Interviewer: How does an antibody grip a surface where greasy side chains lie among glutamates, covering the former without leaving the latter short of water or hydrogen bonds? That is the problem posed by this site on a DUF4176 domain-containing protein from Bacilli.

The target sequence is: MLLPVGSVVYLIDGNQKLVIVNRGAIVEQEGQEVYFDYLGGIFPEGLNLEQVYYFNQEDIDEVVFEGYHDEEEERVSRLIEKWKNTEGKNLPKGKTSVE

The starting antibody Fv is: VH: EVQLVESGGGLVQPKGSLKLSCATSGFKFSVHSMHWVRQAPGKDLEWVARIVVVLGLTATYYAASVKDRITISRDDSQSMLYLEMNSLRSEDTAMYYCVREFLYGNVFIMDFWGQGTTLTVSS VL: EIQMTQTTSSLSASLGDRVTISCRASQDISNYLNWYQQQPDGAVKLLIYYAKHLHSGVPSRFSGSGSGTDYSLTITNLEQEDIATYFCQQGLKSPYTFGGGTKLEIK

Designer: Every structure and outcome here is a computed prediction, and none is a measurement. Binder residues carry the label VH or VL, with numbering sequential along each chain. Each trial is compared with the baseline, the best design so far.

Interviewer: VH Val52, in CDR-H2, rests against target Leu49. Does Val52Arg reduce affinity?

Designer: Yes, it reduces predicted affinity, so valine stays. Arginine still contacts target Leu49 and hydrogen-bonds to the backbone there and at Glu50. Those bonds may not repay the cost of partly burying a charge.

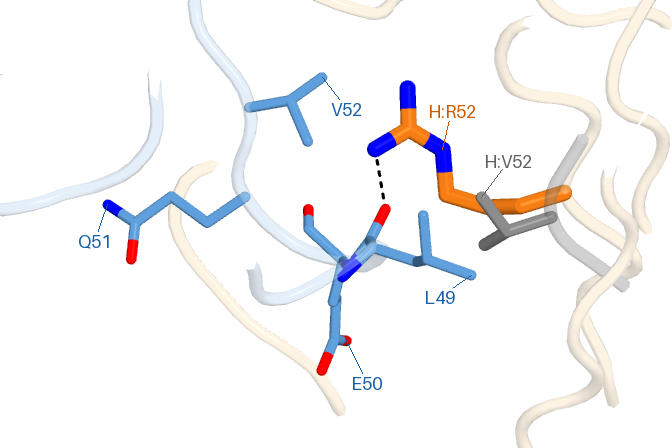
VH Val52Arg near target Leu49 and Glu50, with the old side chain gray, the new one orange and target residues blue. These views use one predicted model apiece and draw its polar contacts as dashes; the discussion ignores those that don't recur across predictions.

Interviewer: VH Gly105, in CDR-H3, grazes target Gln29, Lys95 and Thr96. What would you expect from Gly105Glu?

Designer: Expect much weaker binding, with no reliable bound structure. Glycine stays; it probably allows a close approach or a backbone bend that glutamate cannot manage.

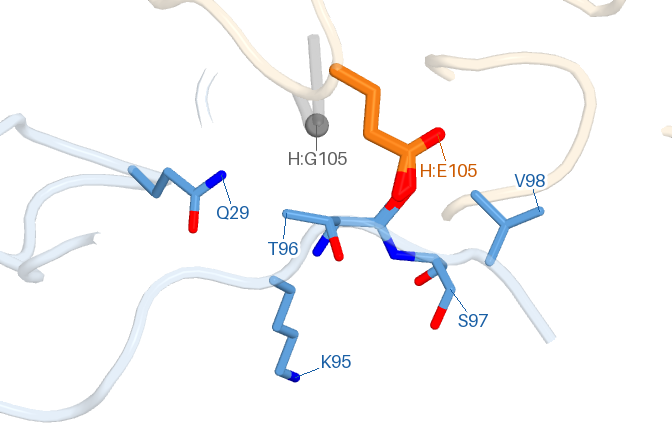
VH Gly105Glu with target Gln29, Lys95 and Thr96.

Interviewer: In VH, Arg50 hydrogen-bonds to the backbone of target Glu50, Thr58 brushes target Leu49, and Leu103 lies against target Tyr54. Which way do Arg50Pro, Thr58Val and Leu103Lys together shift affinity?

Designer: Sharply downward in the prediction, and none is kept. No dependable pose emerges. Proline could distort CDR-H2, and lysine could spoil a nonpolar CDR-H3 contact, but their effects cannot be separated.

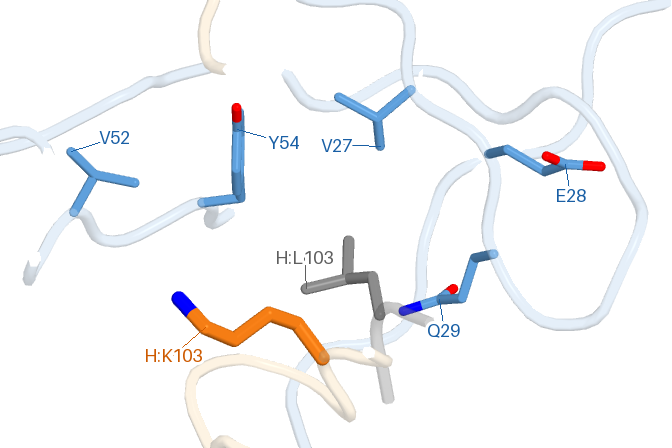
VH Leu103Lys with target Val27, Gln29 and Tyr54.

Interviewer: Return to VH Val52, against target Leu49. Does Val52Asn reduce affinity?

Designer: Yes, predicted affinity falls steeply, and the binder's placement becomes uncertain. With both polar replacements losing, I infer that the target leucine prefers a nonpolar neighbour. Valine stays.

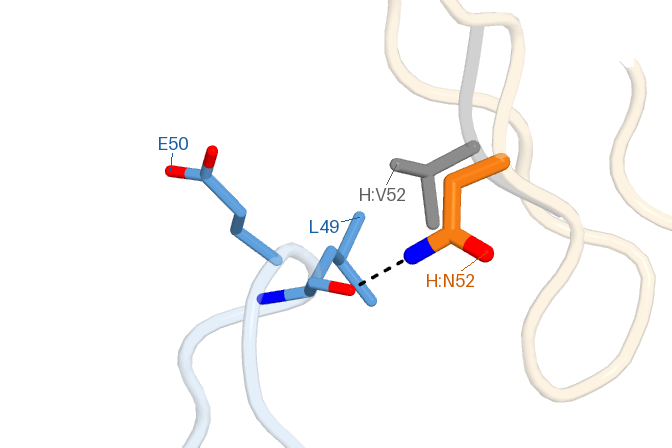
VH Val52Asn with target Leu49 and Glu50.

Interviewer: VH Thr58, in CDR-H2, only skims target Leu49. What would you expect from Thr58Ile?

Designer: Expect stronger binding, probably; this becomes the baseline. Isoleucine also only skims that leucine, so direct contact does not explain the gain. Elsewhere, the VH Gly105 backbone bonds to target Glu30 and VH Asn106 meets target Thr96, while VH Leu103 leaves target Tyr54.

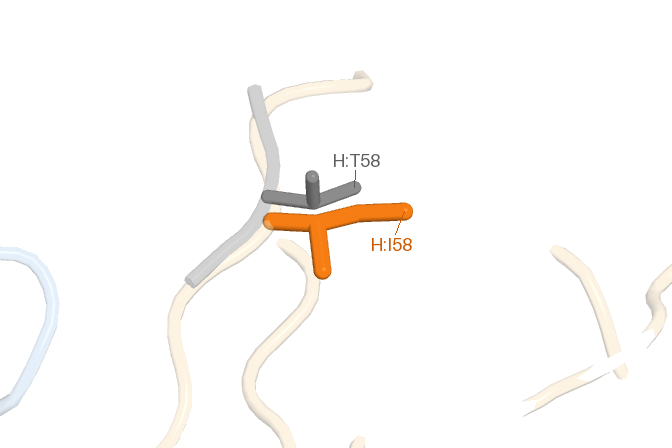
VH Thr58Ile, with no target residue close enough to draw.

Interviewer: VH Phe108, in CDR-H3, sits against target Val52 and Tyr54. Predict the direction for Phe108His.

Designer: Neither direction; predicted affinity is about unchanged, and the baseline stands. Histidine makes no lasting target contact, but VH Leu103 and Asn106 pick up packing against target Tyr54, which may compensate.

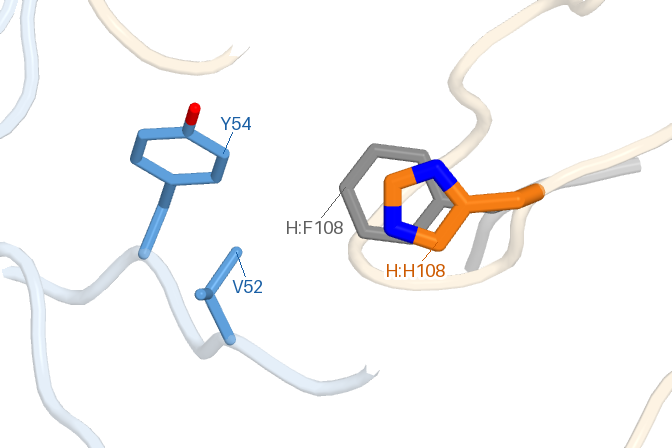
VH Phe108His with target Val52 and Tyr54.

Interviewer: VH Leu55, in CDR-H2, covers the target's strand residues Asn22 and Ala25. Does Leu55Arg reduce affinity?

Designer: Yes, the predicted loss is large, so leucine stays. Arginine hydrogen-bonds to target Asn22 and the Gly24 backbone, but CDR-H3 loses backbone hydrogen bonds to target Gln29 and Glu30. Accommodating the long, charged side chain may unseat that other loop.

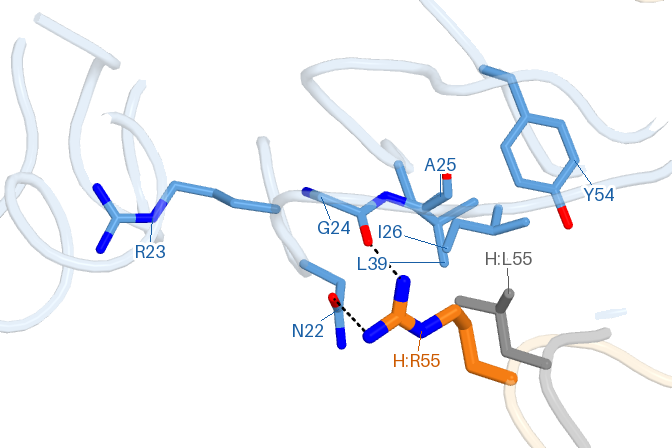
VH Leu55Arg with target Asn22, Gly24 and Ala25.

Interviewer: VH Ile109, in CDR-H3, has no persistent contact with the target. What would you expect from Ile109Val?

Designer: Expect roughly unchanged binding. Valine does not engage the target either, so trimming one carbon probably matters little. Isoleucine is retained.

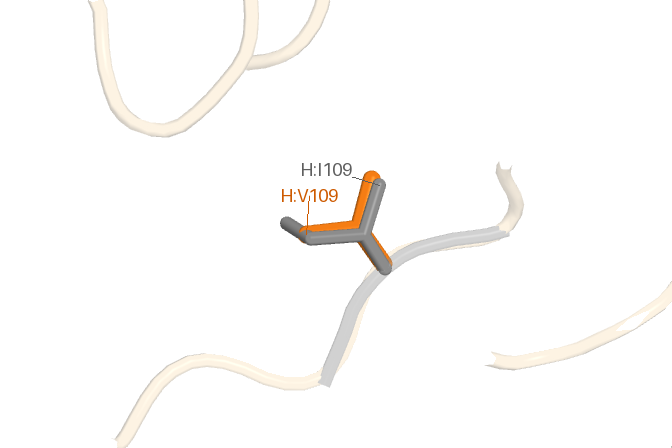
VH Ile109Val, with no target residue near enough to show.

Interviewer: VH Phe102, in CDR-H3, leans on the target loop at Glu30 and Gly31. Which way does Phe102Asp shift affinity?

Designer: Upward; predicted affinity rises, and aspartate joins the baseline. It hydrogen-bonds to the backbone of both residues. An acid beside a glutamate looks unpromising, but backbone amides can donate bonds whatever their side chains' charge. VH Asn106 also gains a backbone pairing with target Thr96, which may contribute.

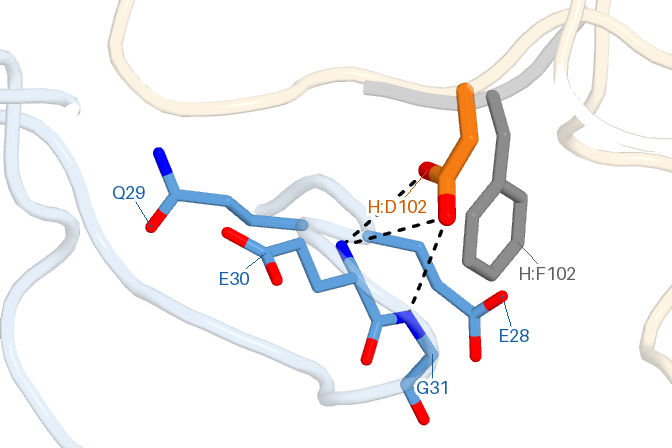
VH Phe102Asp with target Glu28, Glu30 and Gly31.

Interviewer: In this baseline, VH Phe108 still contacts target Val52 and Tyr54. Does Phe108His reduce affinity now?

Designer: No, it leaves predicted affinity about as it is, and is not adopted. Histidine only brushes those residues, while VH His32 regains packing against target Glu28. The phenyl ring's contacts seem dispensable.

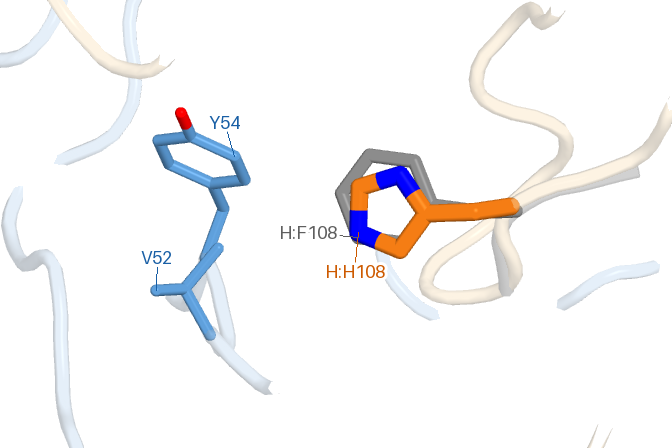
VH Phe108His beside target Val52 and Tyr54.

Interviewer: VH Val54, in CDR-H2, nestles against target Leu49 and Val52. What would you expect from Val54Phe?

Designer: Expect far weaker binding, so valine stays. There is no trustworthy pose to inspect, but both side chains are nonpolar, which suggests that the ring is too bulky.

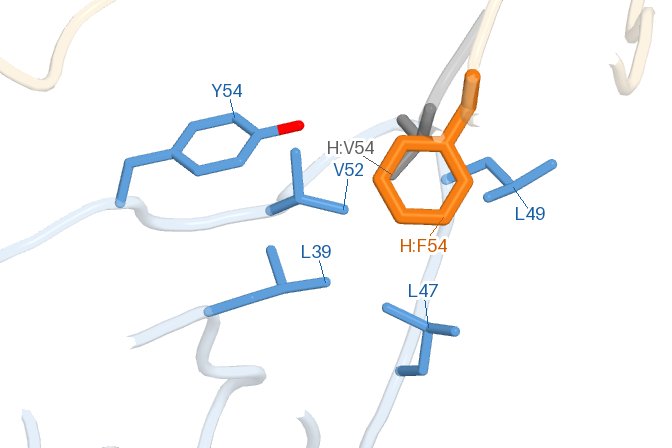
VH Val54Phe with target Leu39, Leu49 and Val52.

Interviewer: VH Leu57, in the same loop, also touches target Leu49. Predict the direction for Leu57Ile.

Designer: Neither; modelled affinity is about the same, and leucine remains. Isoleucine keeps the contact, presumably because it offers a similar amount of hydrocarbon despite its different branching.

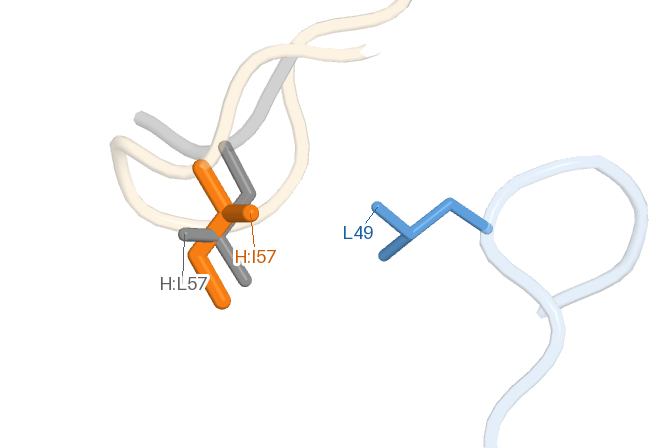
VH Leu57Ile with target Leu49.

Interviewer: VH Tyr104, in CDR-H3, lies along target Glu30. Does Tyr104Trp reduce affinity?

Designer: Yes, greatly, in the prediction, and tyrosine stays. Tryptophan keeps that contact and reaches target Lys95, but VH Asp102 loses its bond to target Gly31 and VH Leu103 comes away from target Gln29. The larger ring may displace its neighbours.

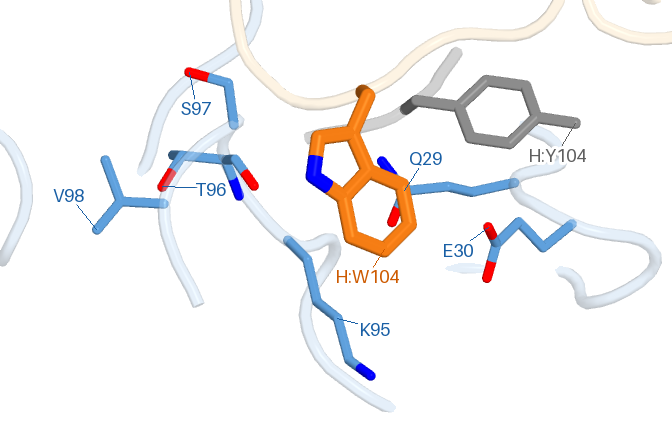
VH Tyr104Trp with target Gln29, Glu30 and Lys95.

Interviewer: VH Leu57 contacts target Leu49, the VH Gly105 backbone bonds to target Gln29, and VL Tyr32, in CDR-L1, has no stable target partner. What would you expect from VH Leu57Arg, VH Gly105Ser and VL Tyr32His together?

Designer: Expect much weaker binding, with no convincing bound arrangement; the baseline holds. Losing the glycine or placing a charge beside the target leucine could be responsible, but this trial isolates neither.

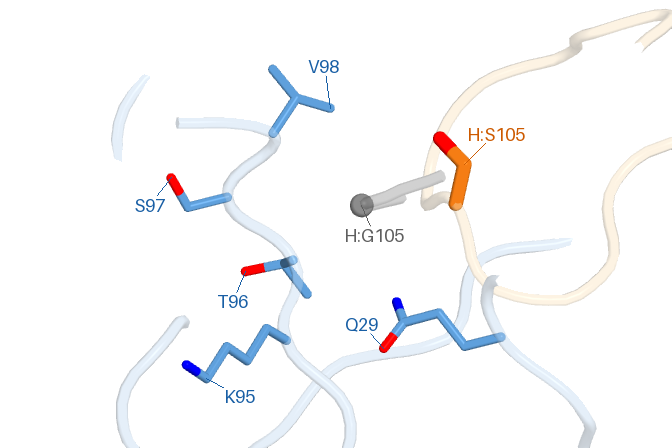
VH Gly105Ser, laid onto the earlier design's pose, with target Gln29, Lys95 and Thr96.

Interviewer: VL His53, in CDR-L2, meets target Val98 and Glu99. Which way does His53Asn shift affinity?

Designer: Neither way appreciably, by prediction, so histidine stays. Asparagine keeps only the contact with target Val98, suggesting that the one with Glu99 contributes little.

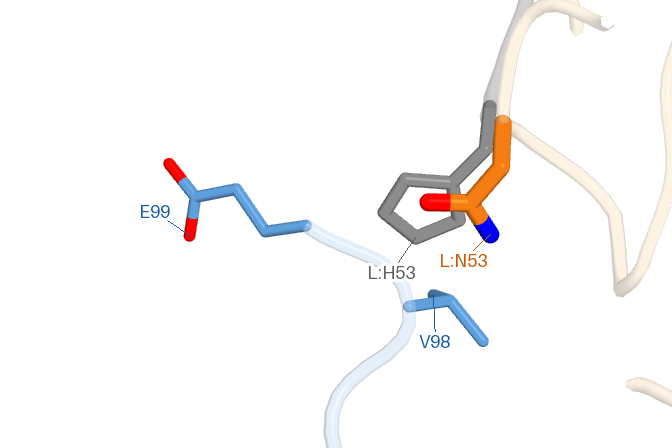
VL His53Asn with target Val98 and Glu99.

Interviewer: VL Tyr96, in CDR-L3, lightly touches target Glu50 in this baseline. Does Tyr96Pro reduce affinity?

Designer: Yes, computed affinity drops severely, and no pose is reliable. Tyrosine stays. So light a contact hardly explains the loss; proline may reshape the loop, or removing the ring may disturb VH–VL packing.

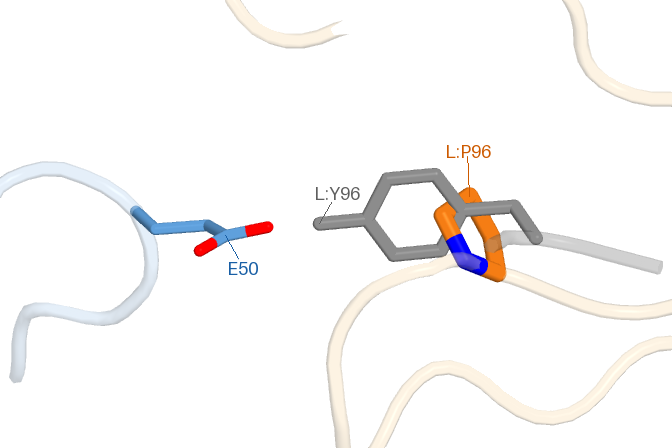
VL Tyr96Pro with target Glu50.

Interviewer: VH Gly105 bonds through its backbone to target Gln29. What would you expect from Gly105Leu?

Designer: Expect far weaker binding, so glycine is kept. Leucine reaches target Ser97, but CDR-H3 loses hydrogen bonds to the target backbone at Glu30, Gly31 and Thr96. Since charged and nonpolar replacements both lose, the problem is probably space or backbone geometry.

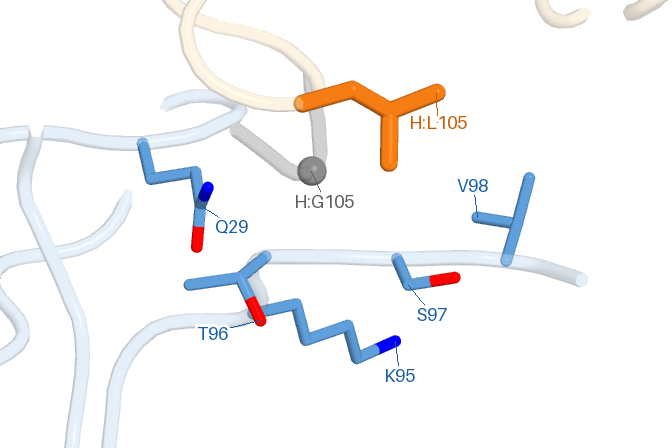
VH Gly105Leu with target Gln29, Thr96 and Ser97.

Interviewer: VH Asp102 bonds to the target backbone at Glu30 and Gly31, VH Phe108 contacts target Val52 and Tyr54, and VL His55, in CDR-L2, has no regular target contact. Predict the direction for VH Asp102Met, VH Phe108His and VL His55Tyr combined.

Designer: Upward; predicted affinity rises, and all three are kept. Methionine lies across target Glu28, Glu30 and Gly31, histidine grazes target Val52, and tyrosine makes no lasting contact. VH Leu103 regains target Tyr54 and VH Asn106 regains target Tyr53, though VH Tyr61 loses its bond to target Glu50. Flexible methionine may fit the target loop well, and Phe108His alone is roughly neutral, but no single mutation can take the credit.

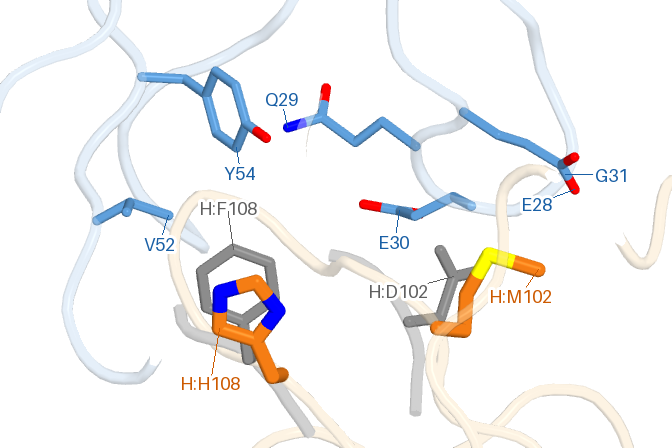
VH Asp102Met and Phe108His with target Glu28, Glu30, Gly31, Val52 and Tyr54.

Interviewer: Which design is best overall?

Designer: That one, which differs from the start by VH Thr58Ile, Phe102Met and Phe108His, plus VL His55Tyr. It is predicted to bind far better than the starting design, with a confidently modelled interface.

Its sequence is: VH: EVQLVESGGGLVQPKGSLKLSCATSGFKFSVHSMHWVRQAPGKDLEWVARIVVVLGLIATYYAASVKDRITISRDDSQSMLYLEMNSLRSEDTAMYYCVREMLYGNVHIMDFWGQGTTLTVSS VL: EIQMTQTTSSLSASLGDRVTISCRASQDISNYLNWYQQQPDGAVKLLIYYAKHLYSGVPSRFSGSGSGTDYSLTITNLEQEDIATYFCQQGLKSPYTFGGGTKLEIK

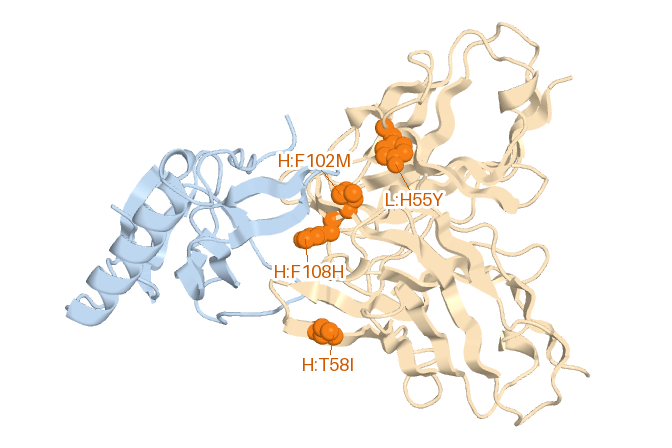
The final complex, with the target pale blue, the binder pale orange and side chains that differ from the start as orange spheres.

Interviewer: What does this target want from a binder?

Designer: The predictions favor aliphatic side chains in CDR-H2: valines at VH 52 and 54 and leucine or isoleucine at VH 57 around target Leu49, with VH Leu55 over target Asn22, Ala25 and Leu39. Isoleucine at VH 58 helps, apparently indirectly.

In CDR-H3 they favor keeping VH Leu103, Tyr104, Gly105 and Asn106, a stretch whose backbone bonds to target Gln29, Glu30 and Thr96. VH 102 accepts aspartate or, in the combination tried, methionine, and VH 108 accepts phenylalanine or histidine. Around these loops, VH His32 hydrogen-bonds to target Glu28, VL Ser94 and Tyr96 do so to target Glu50, and VL Tyr50 and His53 cover target Val98.

They disfavor polar or charged replacements in the aliphatic cluster, extra bulk at VH 54 or 104, a side chain at VH 105, and proline at VL 96. A new local contact seems a poor trade when it costs CDR-H3 several of its hydrogen bonds.